Edits to a minibinder against the bacterial ribonuclease VapC

Target, ribonuclease VapC: MMMTDSGFWVALVNPDDHHHATALDALSAINEPLITTYPVITEVCHLLLKRRGIQSMLAFVESYRQEAFSVFQINDAKHKDPIVTLMQQYADLPMDFADASLVLLAESLGHGRILSTDKRDFHTYRWKNHYPFFNMLPV

Starting binder: MKLTDKQFSELAEELEKEGSPEAVDLYNILAEAMANGEGIDEKALKELYKDNPDRYKFVLKEIEKYLKQ

Backbone model:
């Protein structure tokens, strides 16, 4: 499964986004299911509503219902301490909750392949404290 | 053969810039080996690509090029 961040989804659904064409091309070249996290979905909904309006947000939520992507379920008992530790470790960037959730997802998947418009931050983050991400979005 | 975490990070960045299907395949192989803590067994890598010797040569060349820096 290929991980996706908030910037990828915003770029994909917003024709005026700088990365729109790149996001479409990357999606067309991917032969595996997409996956994200609920914190990312929440952030995408917030950004689309704020920047594009209700119809863009509702279209994205419809894609969620139609299973255009899978969603990684955070286990509260297992993941709450790792999330806090990650956000403290990367406090200087900073790392937000959505990014922390993607690091946990990478650890569950056993790889760091991601579609992200946040090139700088995902070059800095490590999964399992050691392993680099691999950004499939060529920006 | 074994990469350090630093060597893997630097090689992964180079492969990301390349962005070819071969670069993605190499990242996946390295990530799995590093995550399992075993390193890359050259004999196992050769057997994995036994039906694709050109791919095997590419993979070895990228690893060796990086390790010789």
């Amino acid at each position: 499964m290929m991980m996706t961040d908030s910037g990828f989804w915003v770029a994909l659904v917003n024709p005026d986004d700088h990365h729109h064409a790149t996001a479409l091309d990357a999606l067309s070249a991917i032969n595996e299911p997409l996956i994200t996290t609920y914190p990312v979905i929440t952030e995408v909904c917030h950004l689309l509503l704020k920047r594009r309006g209700i119809q863009s947000m509702l279209a994205f939520v419809e894609s969620y219902r139609q299973e255009a992507f899978s969603v990684f379920q955070i286990n509260d008992a297992k993941h709450k301490d790792p999330i806090v530790t990650l956000m403290q470790q990367y406090a200087d960037l900073p790392m937000d909750f959505a990014d922390a959730s993607l690091v946990l997802l990478a650890e569950s998947l056993g790889h760091g392949r991601i579609l992200s418009t946040d090139k700088r931050d995902f070059h800095t983050y490590r999964w399992k404290n050691h392993y680099p991400f691999f950004n499939m979005l060529p920006v | 053969m074994k990469l350090t975490d630093k060597q893997f990070s630097e090689l992964a960045e180079e492969l990301e810039k390349e962005g070819s299907p071969e670069a993605v395949d190499l990242y996946n192989i390295l990530a799995e080996a590093m995550a399992n803590g075993e390193g890359i067994d050259e004999k196992a890598l050769k057997e994995l690509y036994k039906d694709n010797p050109d791919r095997y040569k590419f993979v070895l060349k990228e690893i060796e090029k990086y390790l010789k820096q």

All structures and outcomes were computed predictions, and none was measured in the laboratory.

When it came to the first mutant, A23I with Y27V and A35S, predicted binding got worse. In the starting design, which served as the baseline, binder Y27 hydrogen-bonded to the backbone of target G112 and P132 and lay against G112, R113, F133 and F134. Binder A23 grazed target F134, and binder A35 rested on target W127. The mutant could not be placed reliably. Valine lacks tyrosine's ring and hydroxyl, a plausible cause, but the edits were not separated.

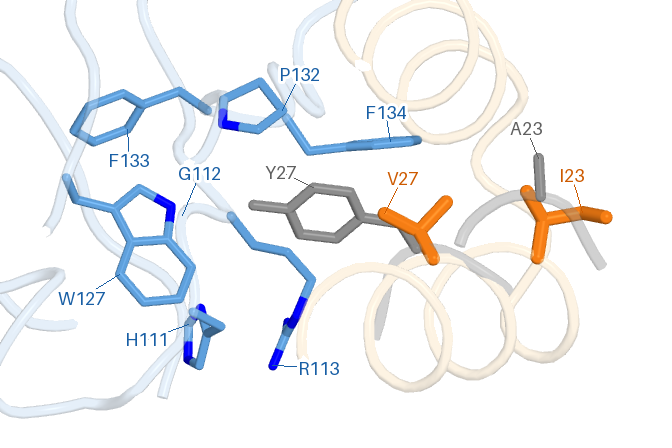
Y27V and A23I overlaid on the baseline pose near target G112, P132 and F134, with old side chains gray, new ones orange and target residues blue. Throughout, dashed lines are the polar contacts of just the one model drawn; some don't hold up in repeat predictions, and the text doesn't count them.

V24A was tried next, and predicted affinity worsened. Binder V24, on helix 2, had packed against target F134 and M136. Alanine gave no dependable pose, perhaps because it covered too little of this hydrophobic patch in the starting design.

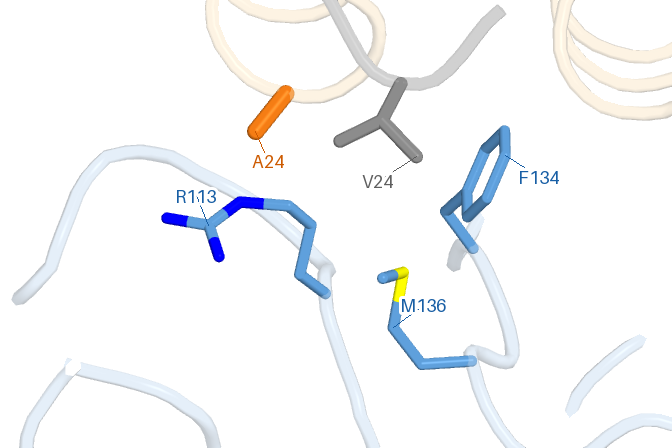
V24A overlaid on the baseline pose beside target R113, F134 and M136.

E16F with Y27F and A35D was modelled as a probable impairment. Binder E16 had hydrogen-bonded to target H123 and the N135 backbone while touching F134 and N135. The phenylalanines removed hydrogen-bonding groups at binder positions 16 and 27, and aspartate put a charge where alanine had met target W127. Any of these could explain why no convincing complex emerged.

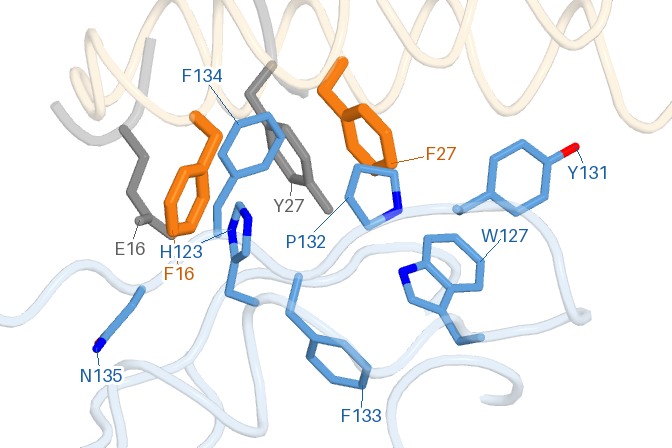
Y27F and E16F near target H123, P132, F134 and N135.

As for E16Q alone, predicted binding got worse, and the binder's placement became uncertain. Glutamine keeps glutamate's length but is neutral, so the charge may have helped the starting design engage target H123.

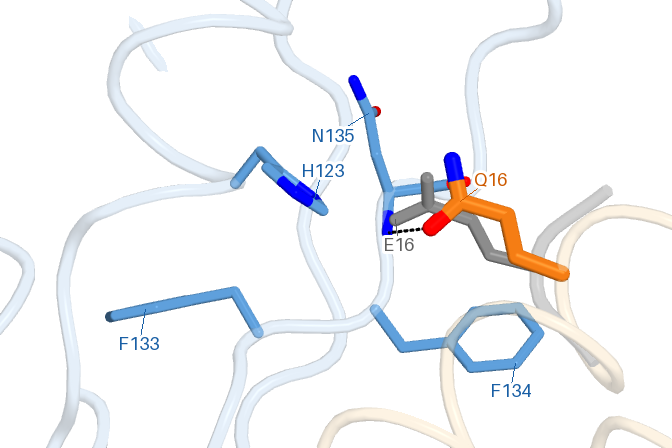
E16Q beside target H123, F134 and N135.

S9V followed, and computed affinity worsened. Binder S9, on helix 1, had only brushed target R126, H130 and P132, and the mutant had no reliable pose. A branched, nonpolar side chain may have suited neither the helix nor these partly polar surroundings.

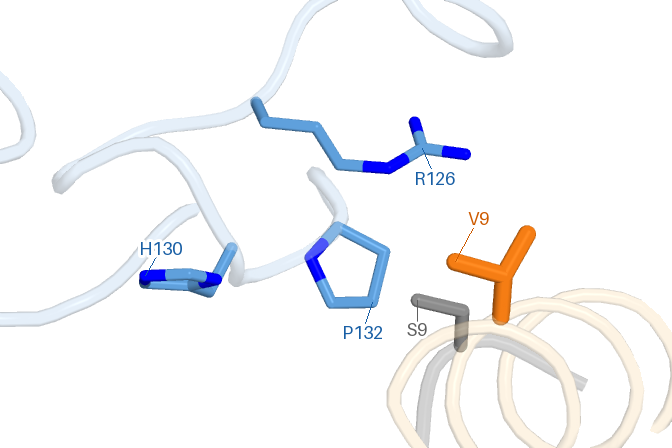
S9V near target R126, H130 and P132.

L15R came out of the prediction as a probable impairment. Binder L15 had made only glancing contact with target F134, which did little to explain why the arginine mutant could not be positioned with confidence.

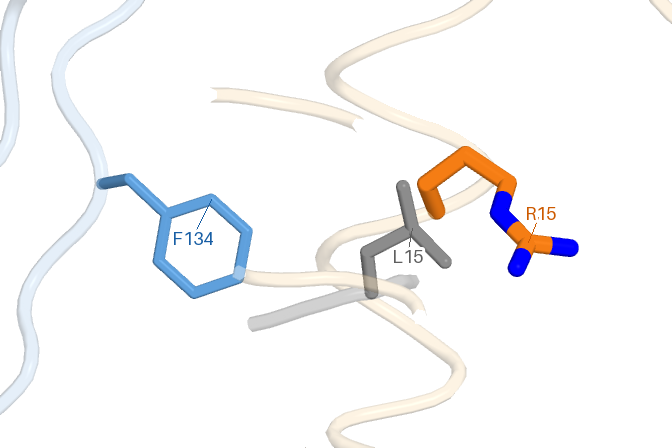
L15R beside target F134.

With F8L, modelled binding got worse. Binder F8 had lain against target Y131 and P132, whereas the mutant's contacts could not be established. Aromatic rings pack well on tyrosine and proline, and leucine probably offered a poorer surface.

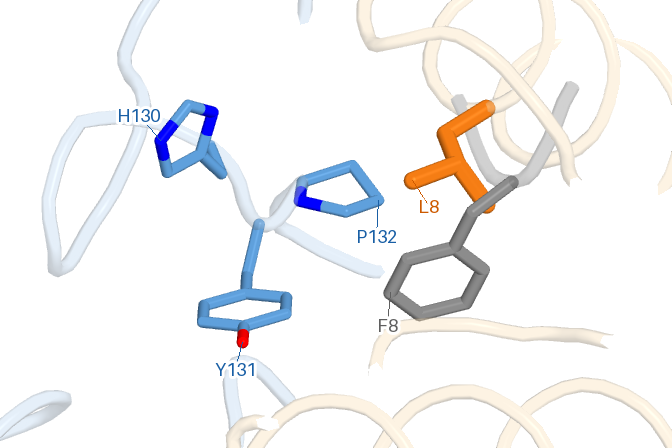
F8L near target H130, Y131 and P132.

L15I, E16R and A35M were combined, and predicted affinity worsened, with no trustworthy pose. The edits changed the branching beside target F134, reversed the charge facing target H123 and added bulk at target W127. Their separate effects were unknown.

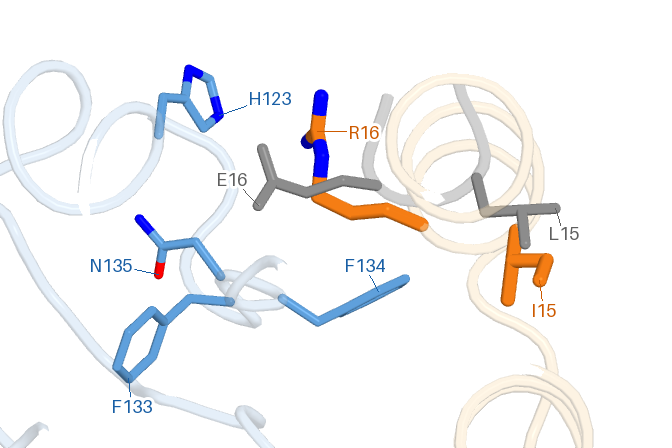
E16R and L15I overlaid on the baseline pose near target H123, F134 and N135.

N28T was predicted to be a large improvement and became the baseline. Binder N28 had both hydrogen-bonded to and packed against target R113, and threonine kept the hydrogen bonding. Elsewhere, binder V24 gained packing on target R113, binder S9 settled against target P132, and binder E13 formed a salt bridge with target R126, while binder E16 stopped packing on target N135. The compact threonine may have let both helices seat better.

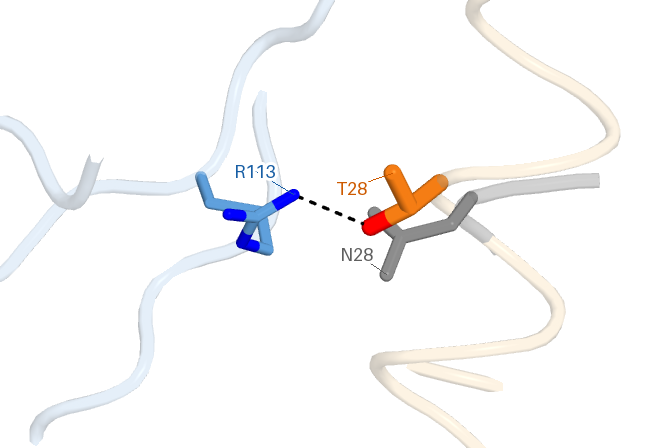
N28T beside target R113.

When it came to E16K, predicted binding got much worse. In the new baseline, binder E16 touched target F134 and hydrogen-bonded to the N135 backbone. Lysine, which yielded no credible pose, cannot accept a hydrogen bond through its side chain and may have been unable to preserve that link.

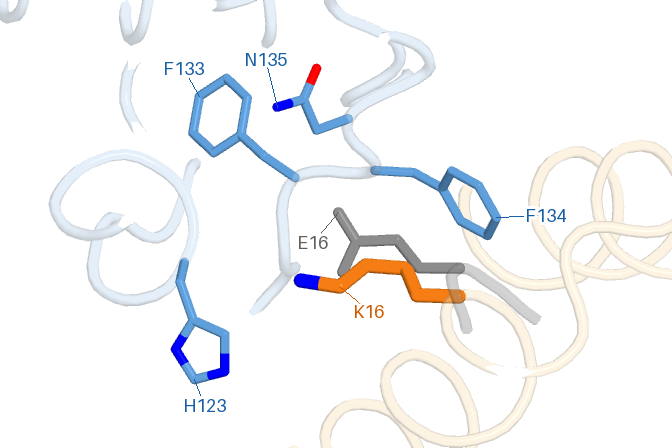
E16K near target H123, F134 and N135.

Y27F was tried alone, and computed affinity worsened sharply, leaving the pose unresolved. Binder Y27 had hydrogen-bonded to target W127 and the backbone of G112 and P132. Because the edit removed only the hydroxyl, these bonds appeared to be an anchor that ring packing could not replace.

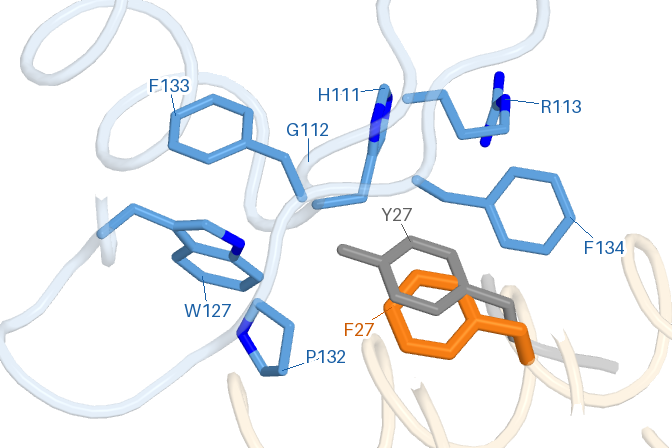
Y27F overlaid on the baseline pose among target G112, W127 and P132.

D5N with L15I and E32R was modelled as a large impairment. Binder D5 had rested on target H130, while binder L15 skimmed target F134 and binder E32 skimmed target G110 and H111. No reliable complex was obtained. The shift toward positive charge may have been unfavorable against a site bearing arginines and a lysine, although no single edit could be blamed.

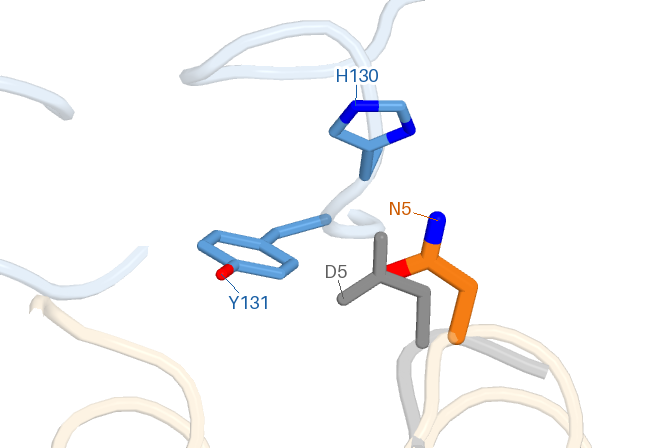
D5N overlaid on the baseline pose beside target H130 and Y131.

With L11I, predicted binding got better, and the edit joined the baseline. Neither leucine nor isoleucine at this helix 1 position touched the target consistently, so the contacts did not explain the gain.

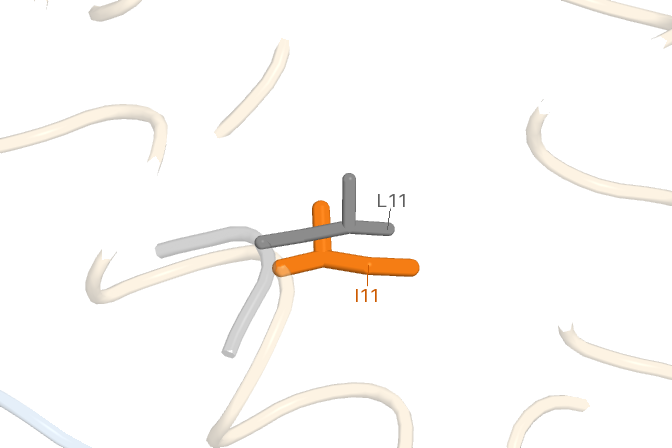
L11I, with no target residue close enough to draw.

S9E, E16Q and V24A were made together, and predicted affinity improved, so all three were carried forward. Binder E9 kept the packing on target P132 and added a salt bridge to R126. Binder Q16 retained contact with target F134 and the hydrogen bond to the N135 backbone, and also packed on N135. Binder A24 still touched target F134 and M136 but no longer R113, while binder Y27 gained packing on target P132 and F133. E16Q and V24A had each been unfavorable in the starting design, so their effects apparently depended on context, whether the new salt bridge, each other or the edits already adopted.

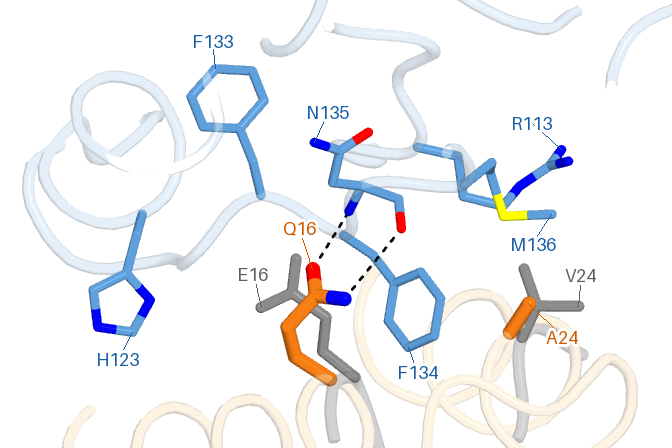
E16Q and V24A near target R113, F134, N135 and M136.

I40V with N52H and Y56M was computed to be a probable impairment. Binder positions 40 and 52 lay in loops and position 56 in helix 4, and none held lasting target contact before or after. Binder A23 lost its packing on target F134, suggesting an indirect effect through the binder's fold.

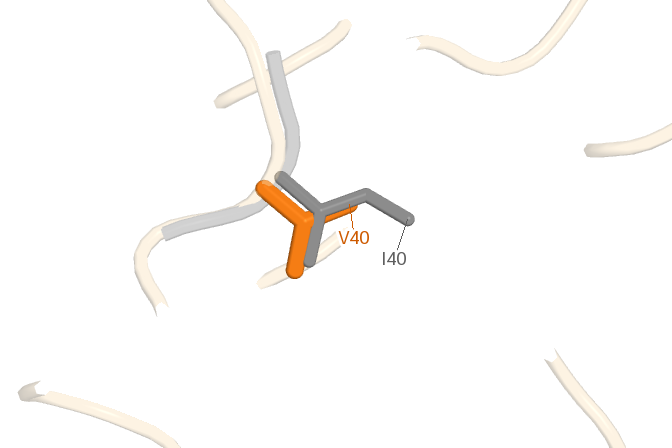
I40V, with no target residue within drawing range.

As for F8L with A12V and A24I, predicted binding got much worse. The new side chains kept the same target partners: Y131 and P132 for binder L8, P132 for binder V12, and F134 and M136 for binder I24. However, binder D5 exchanged its hydrogen bond and packing with target Y131 for a hydrogen bond to H130, and binder E9 came off target P132. Binder M34 gained packing on target W127, and the binder G39 backbone hydrogen-bonded to target Y131. The redistributed bulk may have shifted helix 1 into a poorer fit.

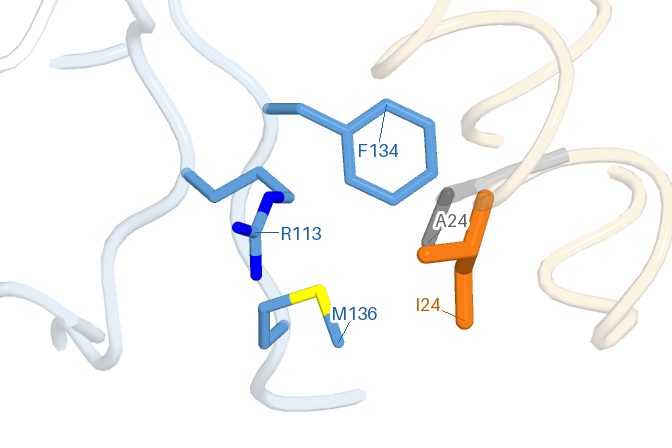
A24I beside target R113, F134 and M136.

V59I was tried, and predicted affinity was roughly maintained, leaving the baseline unchanged. This binder position in helix 4 made no persistent target contact with either side chain.

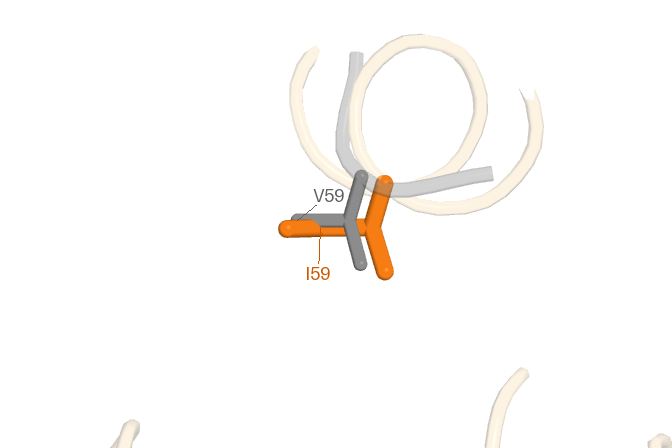
V59I, with no target residue near enough to show.

The best design carried S9E, L11I, E16Q, V24A and N28T. It had a confidently modelled interface and was predicted to bind far better than the starting design.

Final binder: MKLTDKQFEEIAEELQKEGSPEAADLYTILAEAMANGEGIDEKALKELYKDNPDRYKFVLKEIEKYLKQ

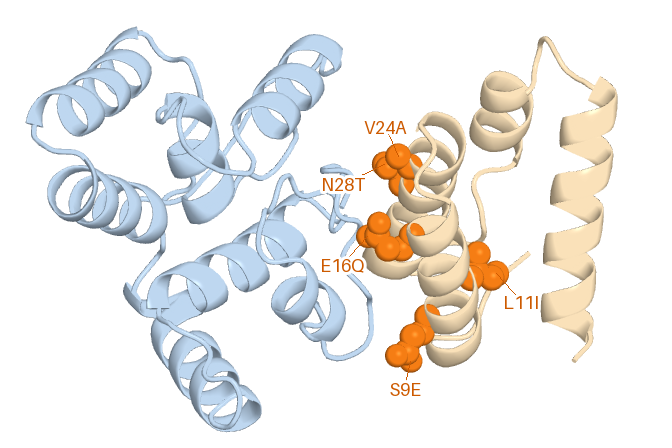
The final complex, with the target pale blue, the binder pale orange and side chains that differ from the start as orange spheres.

Overall, the predictions favored two binder helices laid against a target site made mostly of loops. The clearest requirement was tyrosine at binder position 27, with its ring against target G112, R113 and P132 to F134 and its hydroxyl available for hydrogen bonds. Beside it, threonine was strongly preferred to asparagine at position 28, facing target R113. On binder helix 1, the favored design had an aromatic F8 against target Y131 and P132, and acidic E9 and E13 paired with target R126. Binder D5 met target H130 and Y131, and binder position 16 reached the target N135 backbone with glutamate or, in the final context, glutamine.

Binder alanines 12, 23, 24, 31 and 35, together with M34, supplied close packing on the target's aromatic and nonpolar groups, although alanine at 24 was favored only alongside other edits. Isoleucine at binder position 11 helped without steady contact. The predictions argued against removing the binder's Y27 hydroxyl or F8 ring, putting valine at position 9 or placing positive charge at 15 or 16. Enlarging the interface alanines also appeared unfavorable, but that evidence came only from combined edits.